Biochemist: How does a binder cover a small hydrophobic patch while accommodating the lysines and polar loop beside it? That is the problem at this site on bacterial L-2,4-diaminobutyric acid acetyltransferase.

The target sequence is: MLPRRTLLQNDFPHIVFRKPVISDAQAIWKLVQTSPPLDMNSLYCYLILCAHFADTSVVVESPERLCGYISAYVPPDRQNTLFVWQVVVNPVCQGKGVAKTMLKTILQRQYSVPVSYLETTVNPSNLASDALFHSLAKTLNTSCEKRVLFSEKDFGESAHEDEILYRIGPFDTQIQKEEP

The starting 70-residue minibinder is: SAEEIYERIEESLKENDLEKVRELFKEFMEAMDGDTGDILYGLYTLAEQFKENPEVYKLLMELAEEVKEQ

Predicted starting complex, target first:
Amino acid sequence: MLPRRTLLQNDFPHIVFRKPVISDAQAIWKLVQTSPPLDMNSLYCYLILCAHFADTSVVVESPERLCGYISAYVPPDRQNTLFVWQVVVNPVCQGKGVAKTMLKTILQRQYSVPVSYLETTVNPSNLASDALFHSLAKTLNTSCEKRVLFSEKDFGESAHEDEILYRIGPFDTQIQKEEP
Amino acid sequence: SAEEIYERIEESLKENDLEKVRELFKEFMEAMDGDTGDILYGLYTLAEQFKENPEVYKLLMELAEEVKEQ
């Protein structure tokens, strides 16, 4: 059973969960640089993500540092779906449930079209991400369907694993706020 | 707290004190309030960190299997 503070709201008084702003891009970029095996993007990519996709994304900060970041967006062709691109948690912030709390934070926001699916891509060797998203599906009392979204061949000559699409849903994010 | 126990587990893993890790893991499971997904996420994150240490890696994967069977 999850603690109430990780399911319903921000229960980390020393850590703030908020939307990113443009000035966060440098810290995000540095955090991703030090978080293998995540793919690194240019600083310009994170500037674009912070400028255009803040409403669907989240940063986690403590007084000392950036503790976490999720980049996410609503795909133009699937408005009831939140696509999560990158999830990163600073190693010094591990063990606090930050990754799952970030996911719940962005899922509980109000969107013009209610979100009832979450999608992400997971590399086959990434057991931690696999466990995270299956746990999320269980928490949301729903299923997780998988298919290859991008195969190794799509990456050309790059040595890159398949990107497996995880599609979690359907769910109703407002249920967690209503009293049992 | 779960974060304090996690830090102690990480320290014990670095010292290769596998018996202490098992003891601390029981405390960690209680602190995480039984959420198997969060526990597995933590274990696999640690396993990736210590994958160049076969004894530690094997222990972490064994603990993960025990959690999955709960």

Structural biologist: All structures and outcomes here are computed, so statements about binding describe modelled interfaces, untested by experiment. Initially, the binder's helix 3 sets Y41 against target A99, A128 and L132, and Y44 against L127, A128 and A131. From helix 1, Y6 lies on target Q94 and G95, while E3 forms a salt bridge with K96. Binder loop residue D35 pairs with target K100 and hydrogen-bonds to S135.

Biochemist: What does D35E do?

Structural biologist: Predicted affinity is higher, making this the running best. The longer acid gives up target K100 and S135 and only grazes K138, but the binder shifts and its E7 gains a salt bridge to target K96. The benefit may come from that repositioning.

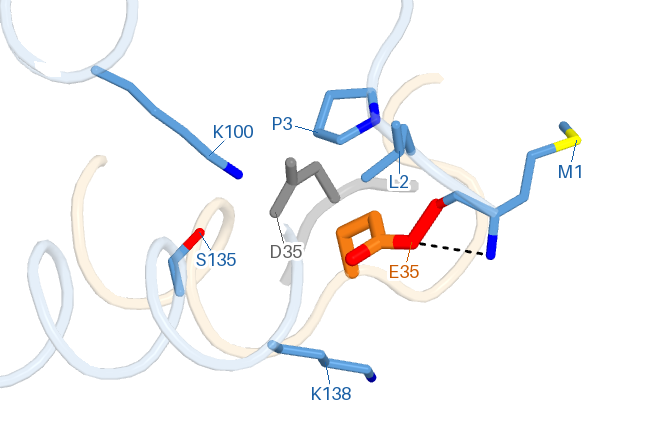
D35E near target K100, S135 and K138, with the old side chain gray, the new one orange and target residues blue. Only one of the repeated predictions is pictured each time, with dashes for its possible hydrogen bonds; only those that persist from model to model count as bonds in the text.

Biochemist: How about E3S/Y41M?

Structural biologist: That is a large predicted loss. Binder S3 still meets target K96, but M41 keeps only L132 of the tyrosine's partners, and the pose moves. A flexible methionine probably covers the patch less well than a broad ring.

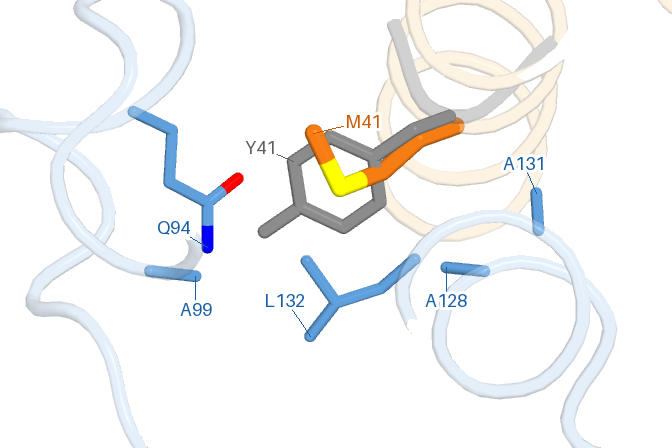
Y41M with target Q94, A99, A128, A131 and L132.

Biochemist: And E3S alone?

Structural biologist: Predicted affinity is about the same, so E3 stays. The serine rests against target K96 and adds a hydrogen bond to target D11. This points to Y41M as the damaging half of the previous pair.

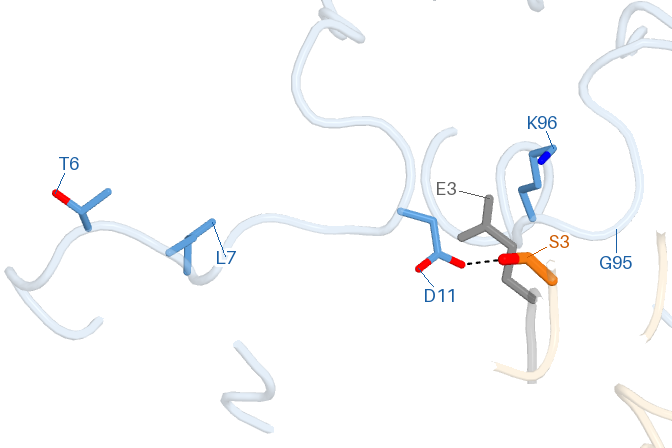
E3S with target D11, G95 and K96.

Biochemist: What happens with S1D/E3F/E35D?

Structural biologist: It is predicted to weaken binding. Binder F3 moves onto target F12 and C93, while D1 and D35 find no lasting partner. In the altered pose, binder A2 and M32 reach target K96, but E7 loses its salt bridge there. Undoing D35E may contribute, though these effects aren't separable.

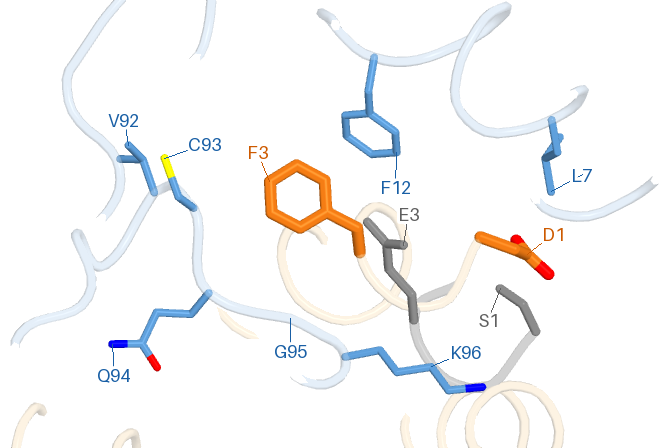
E3F and S1D with target F12, C93 and K96.

Biochemist: What about F28Y/M32K, in helix 2?

Structural biologist: The pair gives a predicted gain and joins the running best. Neither position holds a contact with the target before or after, so the contacts don't explain it.

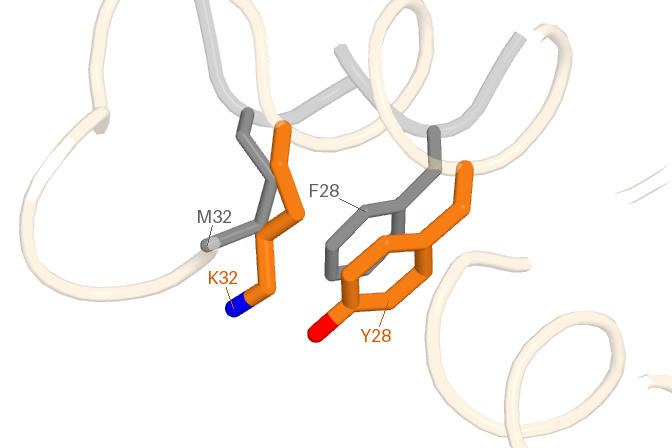
F28Y and M32K, with no target residue near enough to draw.

Biochemist: How does G34D/T45Y fare?

Structural biologist: Predicted affinity is much lower. The binder's loop loses the backbone hydrogen bond from G34 to target K138, while Y45 in helix 3 still touches target Q94. The pose changes, and binder E3 and E7 both leave target K96. Either a less flexible loop or the bulkier ring could be responsible.

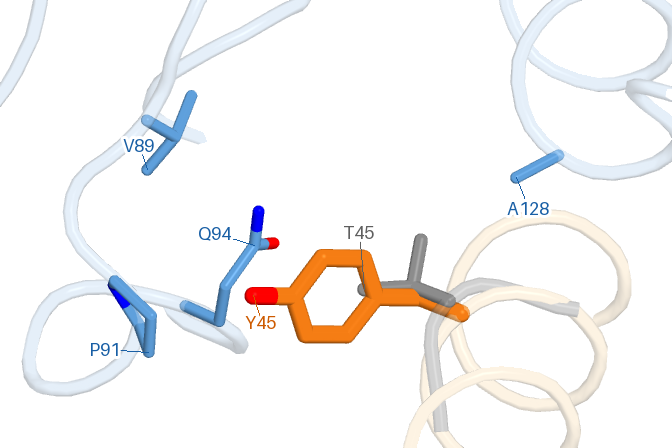
T45Y with target V89, P91, Q94 and A128.

Biochemist: And E3Q/Y44N?

Structural biologist: This is predicted to weaken binding sharply, and the binder cannot be placed reliably, so its new contacts are unknown. Since position 3 tolerates serine, I suspect Y44N: a small polar amide is a poor replacement for a ring covering target L127 and A128.

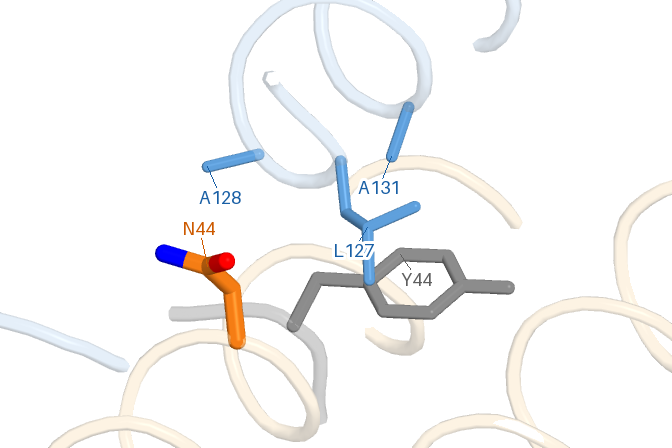
Y44N with target L127, A128 and A131.

Biochemist: What comes of R8Q/G42D/E55D?

Structural biologist: It is predicted to strengthen binding, and all three substitutions carry forward. Binder positions 8 and 55, in helices 1 and 4, have no stable target contacts either way. D42 in helix 3 brushes target G95, where glycine has no partner. Each substitution makes the binder more negative, which may suit a site bordered by lysines.

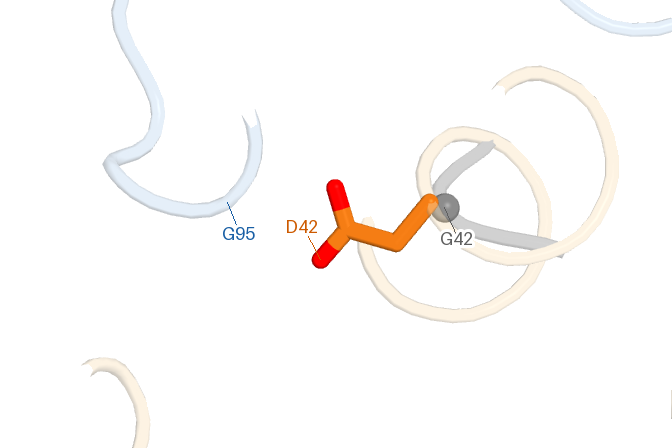
G42D with target G95.

Biochemist: What does E35A/D38I/D42Y do?

Structural biologist: It brings a large predicted loss. In the running best, D38 in helix 3 makes a salt bridge to target K100 and a hydrogen bond to S135. Isoleucine can make neither, and A35 loses a glancing contact with K100. Binder Y42 lies on target G95 and hydrogen-bonds to the G97 backbone, and Y41 gains target A131, but these apparently cannot repay the removal of three acids.

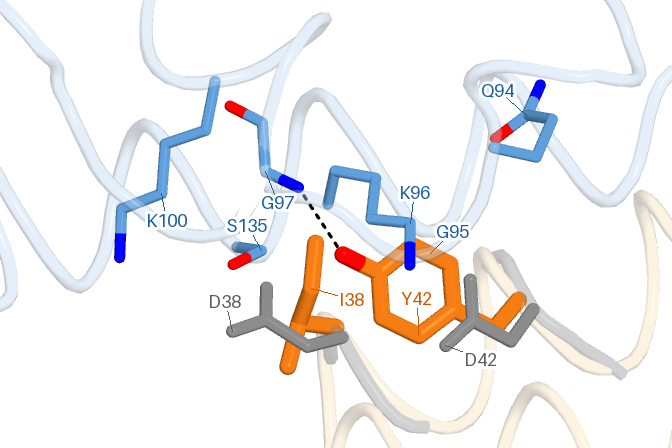
D42Y and D38I with target G95, G97, K100 and S135.

Biochemist: How about E35N/Y44A?

Structural biologist: Predicted affinity is lower. Binder N35 only skims target K100 and S135. A44 keeps target L127 and A128 but loses A131, while binder M61 reaches L127. Thinner coverage of the patch is a plausible cause, although the lost acid may also matter.

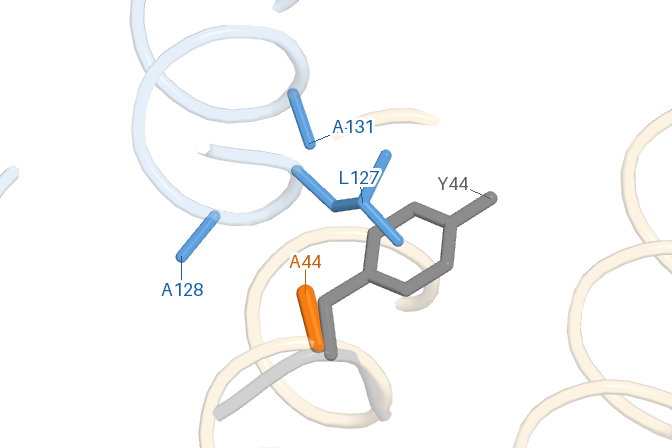
Y44A with target L127, A128 and A131.

Biochemist: And D42G by itself?

Structural biologist: Reverting is predicted to weaken binding, so D42 stays. Its light touch on target G95 disappears. This isolates a contribution from the aspartate, perhaps through charge or a steadier helix than glycine allows, since the contact is so marginal.

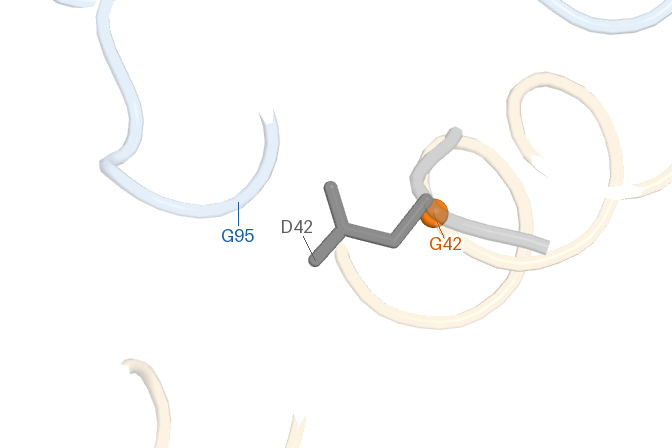
D42G with target G95.

Biochemist: What happens with E35R/D38S/Y41S?

Structural biologist: Predicted affinity is far lower, with no trustworthy placement of the binder. The variant removes the acid that engages target K100 and S135, plus the tyrosine that covers A99, A128 and L132 and hydrogen-bonds to Q94. Arginine might also repel K100. Any of these could contribute.

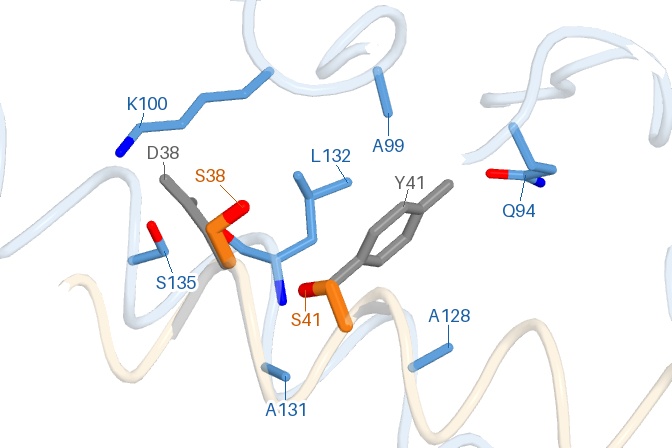
Y41S and D38S laid onto the earlier design's pose, with target Q94, A99, K100, A128, L132 and S135.

Biochemist: What about K14R/L18E?

Structural biologist: Predicted binding is essentially unchanged, and the running best stands. These positions, in binder helices 1 and 2, make no persistent target contact in either form. Extra negative charge evidently isn't helpful everywhere.

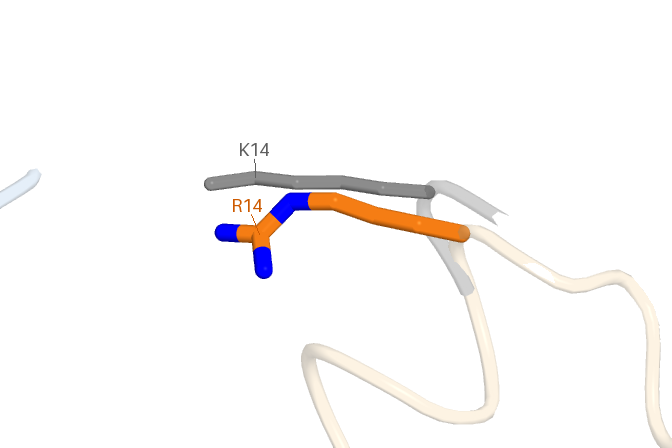
K14R, with no target residue near enough to draw.

Biochemist: How does Y6K/E7G fare?

Structural biologist: The predicted loss is large. Binder K6 keeps target G95 but loses Q94, and G7 cannot pair with K96. Lysine may also repel K96, and glycine may loosen helix 1, so neither substitution can be singled out.

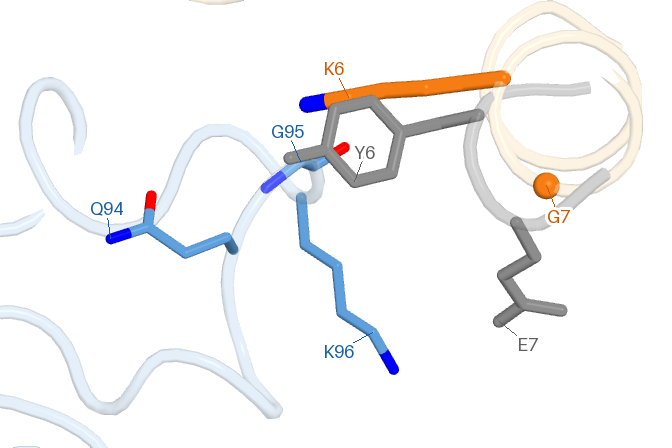
Y6K and E7G with target Q94, G95 and K96.

Biochemist: And Y6N/Y41W/T45Q?

Structural biologist: Together they are predicted to weaken binding greatly. Binder W41 keeps the tyrosine's partners and adds target V87, V89 and S129, while Q45 adds A128. As the pose shifts, binder L40 meets target A131 and D42 hydrogen-bonds to the G95 backbone. However, N6 scarcely reaches target Q94 and G95, E7 loses K96, and D38 loses its hydrogen bond to S135. The extra packing seems not to compensate, though tryptophan is never assessed alone.

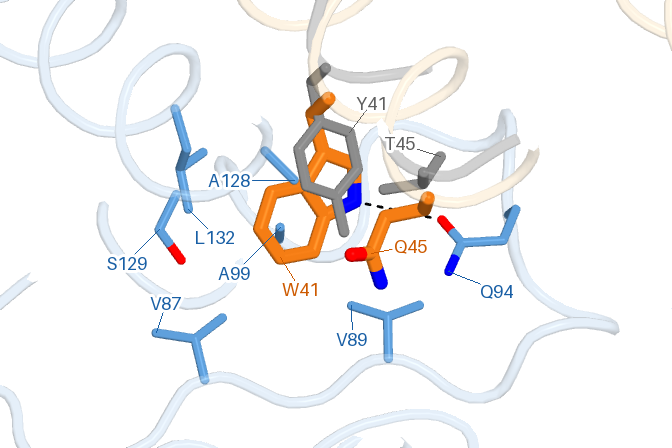
Y41W and T45Q with target V87, V89, Q94, A99, A128, S129 and L132.

Biochemist: What does G37M do?

Structural biologist: Predicted affinity hardly moves, so G37 stays. This helix 3 glycine just grazes target A131 and S135, whereas methionine settles against H134 and S135. Meanwhile binder Y41 loses target A99 and Y44 loses A131, so the changes may cancel.

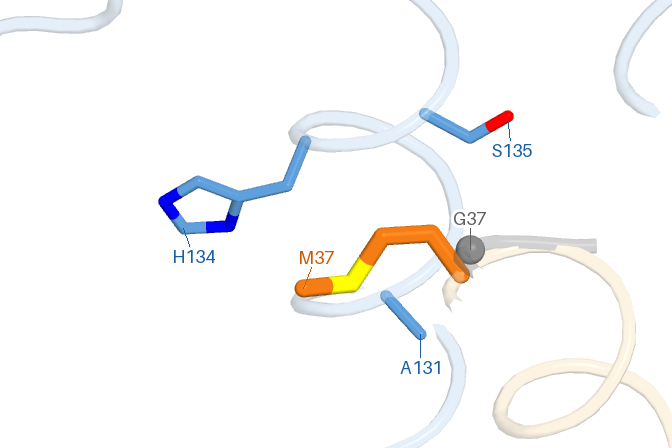
G37M with target A131, H134 and S135.

Biochemist: Which design is best overall?

Structural biologist: The one carrying R8Q/F28Y/M32K/D35E/G42D/E55D, with a confidently modelled interface and much higher predicted affinity than the start.

Its sequence is: SAEEIYEQIEESLKENDLEKVRELFKEYMEAKDGETGDILYDLYTLAEQFKENPDVYKLLMELAEEVKEQ

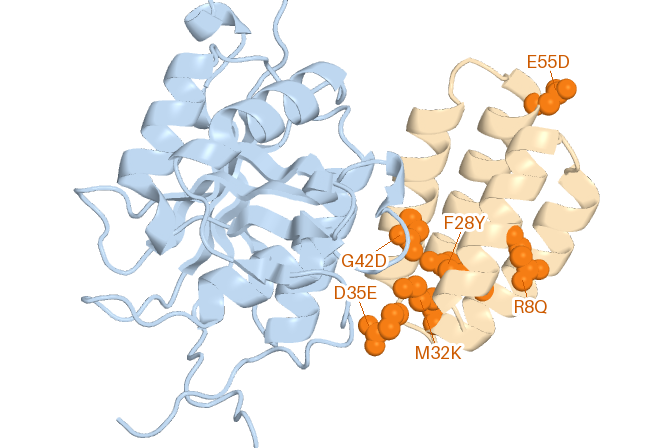
The whole final complex, with the target pale blue, the binder pale orange and side chains that differ from the start as orange spheres.

Biochemist: So what does this target want from a binder?

Structural biologist: The predictions favor aromatic rings flanked by acids. Binder Y41 covers target A99, A128 and L132 and hydrogen-bonds to Q94, while Y44 covers L127, A128 and A131. Binder Y6 lies along target Q94 and G95, with the compact T45 also against Q94. Among the binder's acids, E7 pairs with target K96, and D38 engages K100 and S135.

They also favor glutamate at binder position 35, aspartate at 42 and the Y28/K32 pair, despite little or no direct contact, while position 3 tolerates serine. They argue against replacing the interface tyrosines with nonaromatic residues, stripping the acids near the target's lysines, or adding bulk at the cost of existing polar contacts, although most of those warnings rest on combined substitutions.